# Shaping a minibinder against DinB

A phenylalanine near the C-terminal end of the target, the bacterial damage-inducible protein DinB, offered a broad aromatic face to an 87-residue, three-helix minibinder.

Target sequence: MYHTVEEFLNHWDYESSETLKLLEGLTDASLPQPMYPGGRTLGRLAWHIAQTVPEMMNQTGLAVVGVDEHAPAPSTAAAIAQGYAVAAASLASEVQSKWTDASLVSTDPMYGFTWTKAESMTALISHQIHHRGQLTVLMRQAGLRVPGIYGPAQEEWAEFGMEPPAV

Starting binder sequence: SSNISPSLRRRHLRRLRRLRRRLRRHRRRLRRRGEDSSDDPKSKAVNKRLEIMEELIDQLEDPNKRFDRGLYHKLTYAIEVFFKQLQ

Backbone model:
């Protein structure tokens, strides 16, 4: 729950930069990796994460750019990561320039409900984190190196001069 | 990132200074006990770990670099694990 614009901007900066690090680890060859036979692929999941930024937040009256909400997933990993980087920066800029702390209690129609702007921000962050969890598993199944989020990944402990703790 | 608020950045830098002091105190204890001999493989490994951690703190504190919050959280967690393993 956000009570100030600064709280959101600090949180969005952290979460979006960590998501971008993951997206920058995708390869074109990894994009077809399915969650399960016939299921959503890594590329479509990554694109969904990126598309949700403008799709959700523009319903609050913002003008987030960088990702076409209706376009199919790009065929290159670089286009997905670049789209997300632009969209994440655009959201931060839009919130910083257009909203005040008082804006956060105003409401918008959202997916058949009425949400405050603070609730929409919370929903965006929660959605991003949820699908990012799916993304890390799928990236590992595709054979990619996955940087740790919130803590070192197994293979990152050596970079800190340590062996990973026992599981 | 450079978009972190100044007050949050100051809070993180204060925690890094406290952790650096803990690392330096531990290193001093090793020197007083003679456990930092360059010829002992176990002492070399511990000293190398302390050097790596302090170098990473230096990177995070560099005012010319974007503050990497991902590295901050991963490093501070790793340092806490290091001290817990000594207990």
């Amino acid at each position: 729950m956000y009570h100030t614009v600064e709280e959101f901007l600090n949180h969005w900066d952290y979460e979006s930069s960590e998501t971008l690090k993951l997206l920058e680890g995708l390869t074109d060859a990894s994009l077809p990796q399915p969650m399960y036979p016939g299921g959503r692929t890594l590329g479509r999941l990554a694109w969904h994460i990126a598309q949700t930024v403008p799709e959700m937040m523009n319903q609050t009256g913002l003008a987030v750019v960088g990702v076409d909400e209706h376009a199919p997933a790009p065929s290159t990993a670089a286009a997905i990561a670049q789209g997300y980087a632009v969209a994440a920066a655009s959201l931060a800029s839009e919130v910083q320039s257009k909203w005040t702390d008082a804006s956060l209690v105003s409401t918008d129609p959202m997916y058949g409900f009425t949400w405050t702007k603070a609730e929409s921000m919370t929903a965006l962050i929660s959605h991003q984190i949820h699908h990012r969890g799916q993304l890390t598993v799928l990236m590992r199944q595709a054979g990619l190196r996955v940087p740790g989020i919130y803590g070192p990944a197994q293979e990152e402990w050596a970079e800190f001069g340590m062996e990973p703790p026992a599981v | 990132s450079s978009n972190i608020s100044p007050s949050l950045r100051r809070r993180h830098l204060r925690r890094l200074r406290r952790l650096r002091r803990r690392l330096r105190r531990h290193r001093r204890r090793l020197r007083r006990r003679g456990e930092d001999s360059s010829d002992d493989p176990k002492s070399k490994a511990v000293n190398k770990r302390l050097e790596i951690m302090e170098e990473l703190i230096d990177q995070l504190e560099d005012p010319n670099k974007r503050f990497d919050r991902g590295l901050y959280h991963k490093l501070t967690y790793a340092i806490e694990v290091f001290f817990k393993q000594l207990q």

That residue, Phe160, formed a nonpolar patch with the target's Trp157 and Met162, while its Asn10, Asp13 and Tyr14 made up a more polar part of the site. All structures here were modeled, so every effect on binding is a prediction rather than a measurement.

1. M53F, in the binder's second helix, was predicted to leave binding about the same. Phenylalanine lay against the target's Met162 as methionine had, while the binder's Leu71 and Phe82 lost touch with the nonpolar patch. The ring found no new partner, and the starting design was retained.

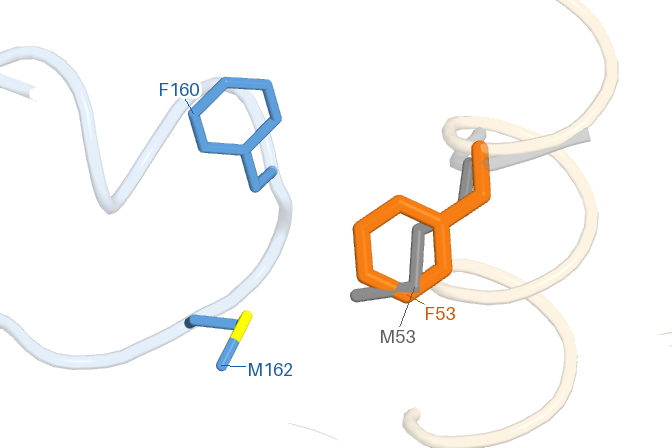
M53F beside the target's Phe160 and Met162, with the old side chain gray, the new one orange and target residues blue. These views use one predicted model apiece and draw its polar contacts as dashes; the text follows the consensus of the predictions, so the two can differ.

2. Together, H73G and K74S in the third helix were predicted to diminish binding greatly and were dropped. The binder's His73 had rested on the target's Tyr14. Its Lys74 had hydrogen-bonded to the backbone of the target's Gly148, run along Gly151, Pro152 and Phe160, and formed a salt bridge with Glu156. The edited binder could not be placed reliably, perhaps because such short replacements could not reach those partners.

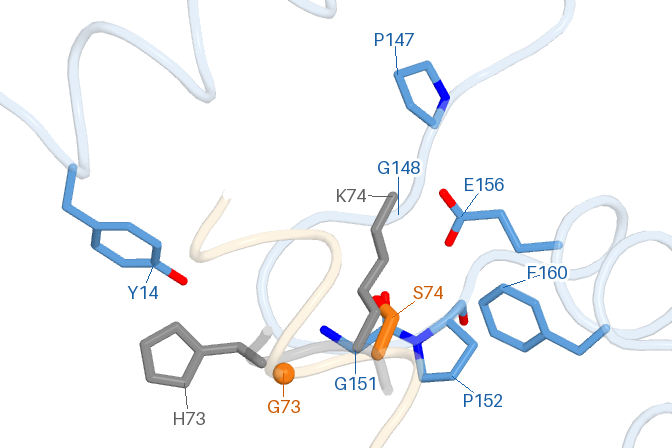
H73G and K74S with target residues including Tyr14, Gly148, Pro152 and Glu156.

3. K74M alone also sharply diminished predicted binding and was discarded. Again no dependable model of the complex emerged. Methionine is long and flexible but lacks lysine's charged tip, suggesting that the polar bonds to the target's Gly148 and Glu156 mattered beyond simply filling space.

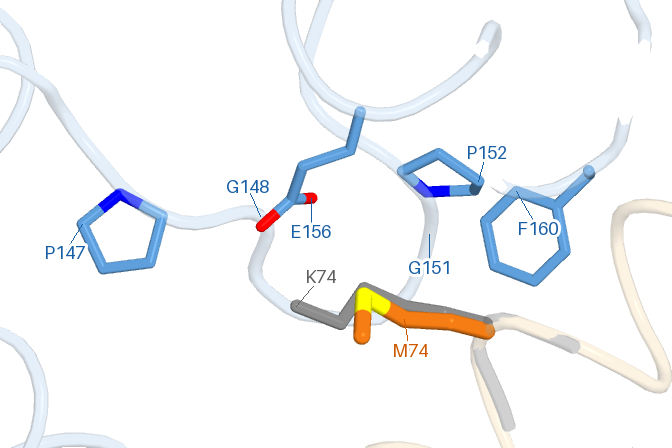
K74M among the target's Gly148, Gly151, Pro152, Glu156 and Phe160.

4. R69Q, early in the third helix, was predicted to boost binding, giving the best design so far. Glutamine preserved arginine's hydrogen bond to the backbone of the target's Asn10 and its contact with Tyr14, and added a hydrogen bond to Asp13. The shorter amide probably fitted this polar surface more closely. The binder's Ile4 and Ser7 also picked up contacts with the target's Asp13 and Glu6, respectively.

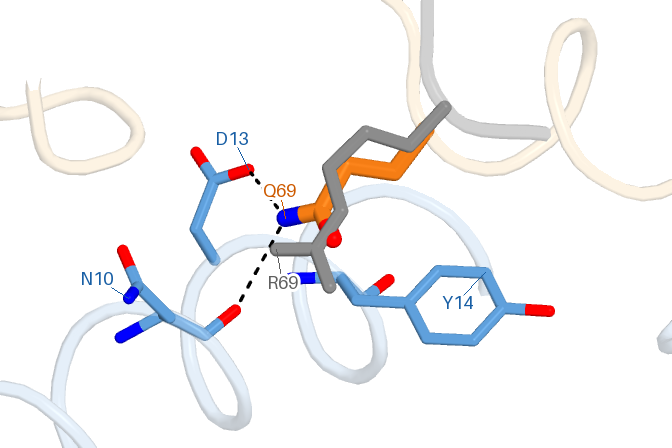
R69Q next to the target's Asn10, Asp13 and Tyr14.

5. Predicted binding held steady with R49Q, in the second helix, and the edit was not kept. Glutamine, like arginine, touched the target's Gly161 and hydrogen-bonded to its backbone, so the positive charge seemed dispensable.

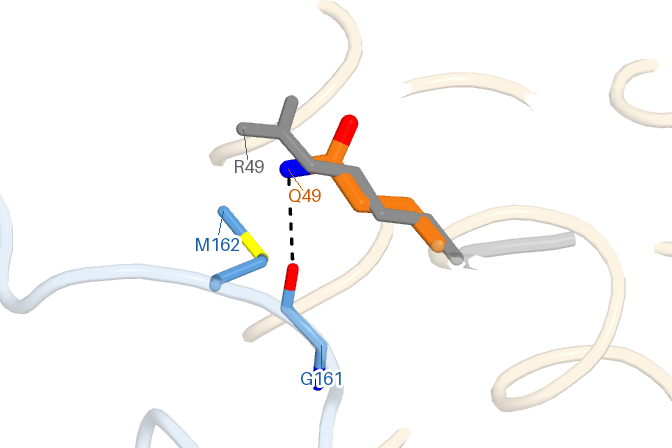
R49Q near the target's Gly161 and Met162.

6. M53S boosted predicted binding and joined R69Q in the best design so far. Methionine had leaned on the target's Met162, whereas serine made no lasting contact. Elsewhere, the binder's Ala45, Lys48 and Asn3 engaged the target's Gly161, Phe160 and Asp13, respectively, while its Ile4 and Ser7 let go. Since bulky phenylalanine had brought no gain here, a small side chain may have let the second helix settle differently.

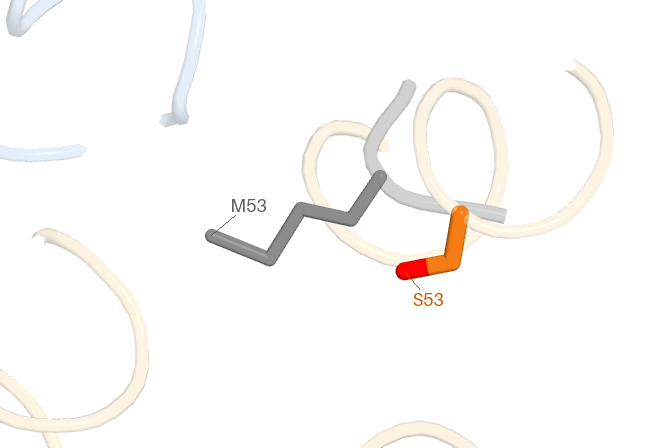
M53S, with the old binder laid onto the new pose and no target residue close enough to draw.

7. L19D, in the first helix, made little difference to predicted binding and was left behind. Neither side chain engaged the target steadily. The binder's Lys74 lost its packing against the target's Glu156, at no evident cost.

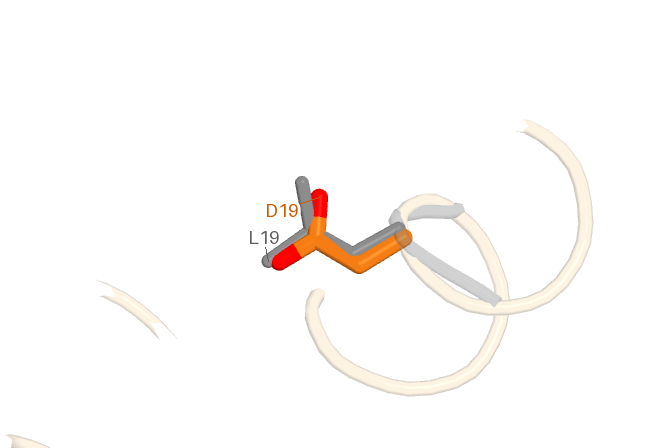
L19D, with no target residue near enough to show.

8. N3L, in the binder's N-terminal loop, was predicted to diminish binding, so asparagine stayed. Its amide had hydrogen-bonded to the target's Asp13, which leucine cannot do, and this likely contributed to the decline. The binder's Arg49 also lost its hydrogen bond to the backbone of the target's Gly161.

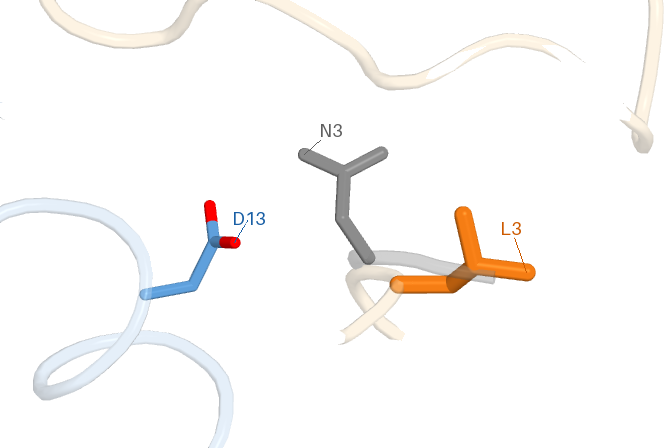
N3L beside the target's Asp13.

9. With H12Y, in the first helix, binding was predicted to be essentially unchanged. Neither ring had a stable partner on the target, and histidine remained.

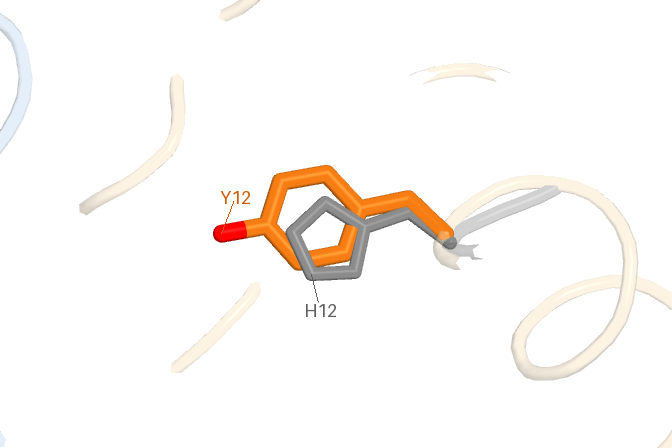
H12Y, with no target residue within drawing range.

10. D40A, in a binder loop, had no appreciable effect on predicted binding and was not adopted. Neither aspartate nor alanine held a contact with the target, so the lost charge apparently mattered little.

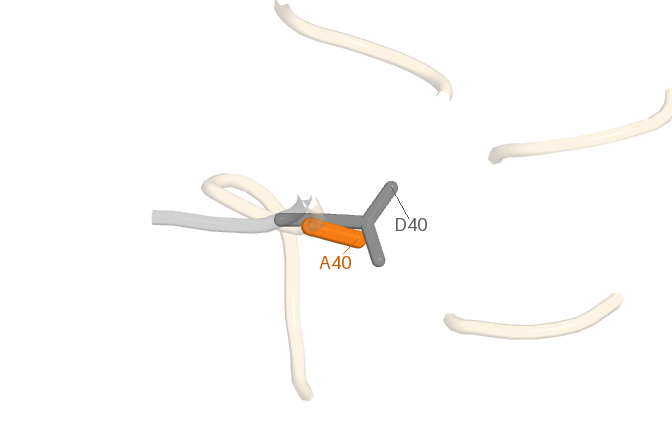
D40A, with no target residue close enough to appear.

11. Pairing A78T with F82A in the third helix diminished predicted binding, and both were rejected. The binder's Ala78 had sat against the target's Trp157 and Phe160; threonine touched Pro152 and Met162 as well. Alanine at binder position 82 still reached the target's Met162, but the binder's Lys48 and Arg49 lost their packing on its Phe160. Either crowding by the branched threonine or loss of the ring could have been responsible.

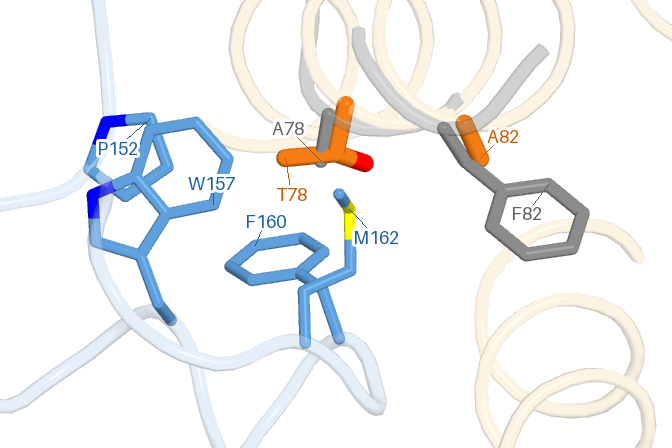
A78T and F82A with the target's Pro152, Trp157, Phe160 and Met162.

12. The loop edits N3T and R66V were predicted to diminish binding severely and went no further. Threonine kept a hydrogen bond to the target's Asp13, but valine gave up arginine's salt bridge to that same carboxylate. Backbone hydrogen bonds at the target's Asn10 and Gly161 also disappeared. The broken charge pair was a plausible cause, though neither edit was tested alone.

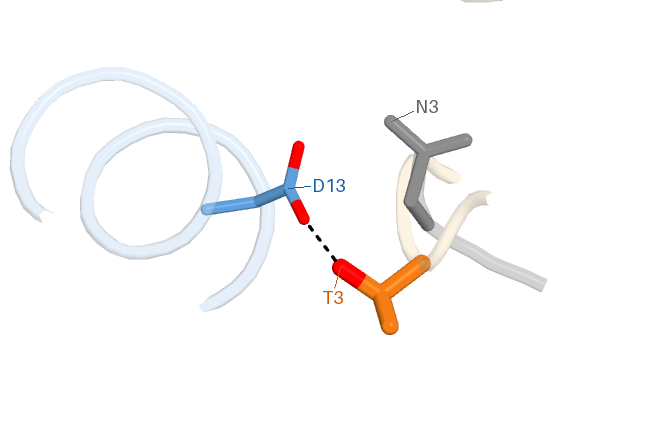
N3T next to the target's Asp13.

13. Predicted binding was greatly diminished by A45I, in the second helix, and alanine was retained. Both side chains touched the target's Gly161, but with isoleucine the binder's Lys48 and Arg49 no longer lay against the target's Phe160. Glycine permits a close approach, and the larger, branched side chain may have propped the helix away.

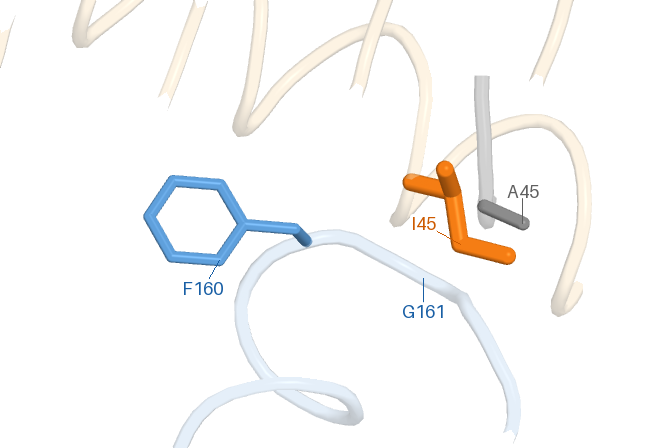
A45I beside the target's Phe160 and Gly161.

14. H26L with R49L was predicted to boost binding, and both entered the best design so far. Binder position 26, in the first helix, had no consistent target contact before or after. The binder's Arg49 had by now been hydrogen-bonding to the backbone of the target's Phe160 and Gly161 while touching Phe160 and Met162. Leucine kept only the packing, and may have suited that nonpolar patch better than a charged group, although H26L could also have contributed.

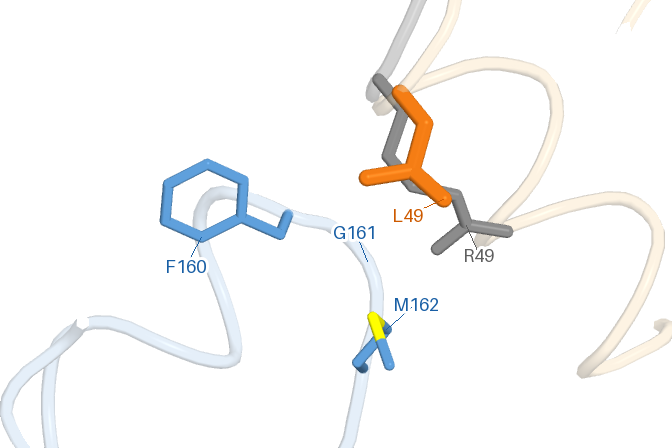
R49L with the target's Phe160, Gly161 and Met162.

15. Combining N3D with the third-helix edit L75F diminished predicted binding, and neither was kept. Aspartate replaced a hydrogen bond to the target's Asp13 with a nearby like charge. The binder's Leu75 had nestled against the target's Phe160, which the larger ring only grazed. Repulsion, poorer fit or both could explain the result.

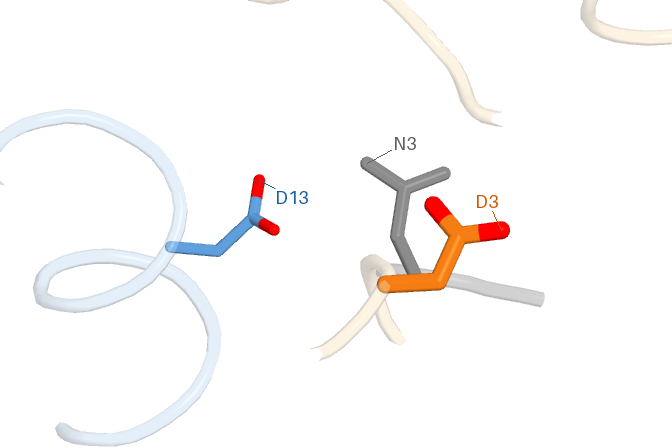
N3D near the target's Asp13.

The best design overall was design 14, carrying H26L, R49L, M53S and R69Q. Together these edits were predicted to boost binding greatly over the start, with a confidently modeled interface.

Final binder sequence: SSNISPSLRRRHLRRLRRLRRRLRRLRRRLRRRGEDSSDDPKSKAVNKLLEISEELIDQLEDPNKRFDQGLYHKLTYAIEVFFKQLQ

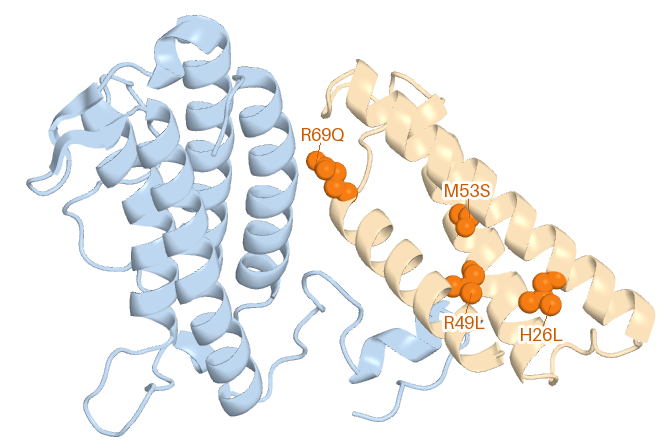
The whole final complex, with the target pale blue, the binder pale orange and side chains that differ from the start as orange spheres.

The predictions favored a binder that wrapped the target's Trp157, Phe160 and Met162 in closely fitted, largely nonpolar side chains: Leu49, Ile52, Leu71, Leu75, Tyr77, Ala78, Val81 and Phe82. They preferred small residues at binder positions 45 and 53, and lysine at 74 to reach the target's Gly148 backbone and Glu156. Around the target's Asp13, they favored hydrogen-bond donors and positive charge, supplied by the binder's Asn3, Gln69 and Arg66.

On the binder, the predictions argued against removing the charged tip at position 74, adding bulk at 45 or placing leucine at 3. Paired edits also cautioned, less conclusively, against an acid at 3, larger residues at 75 and 78, and the loss of Arg66, His73 or Phe82.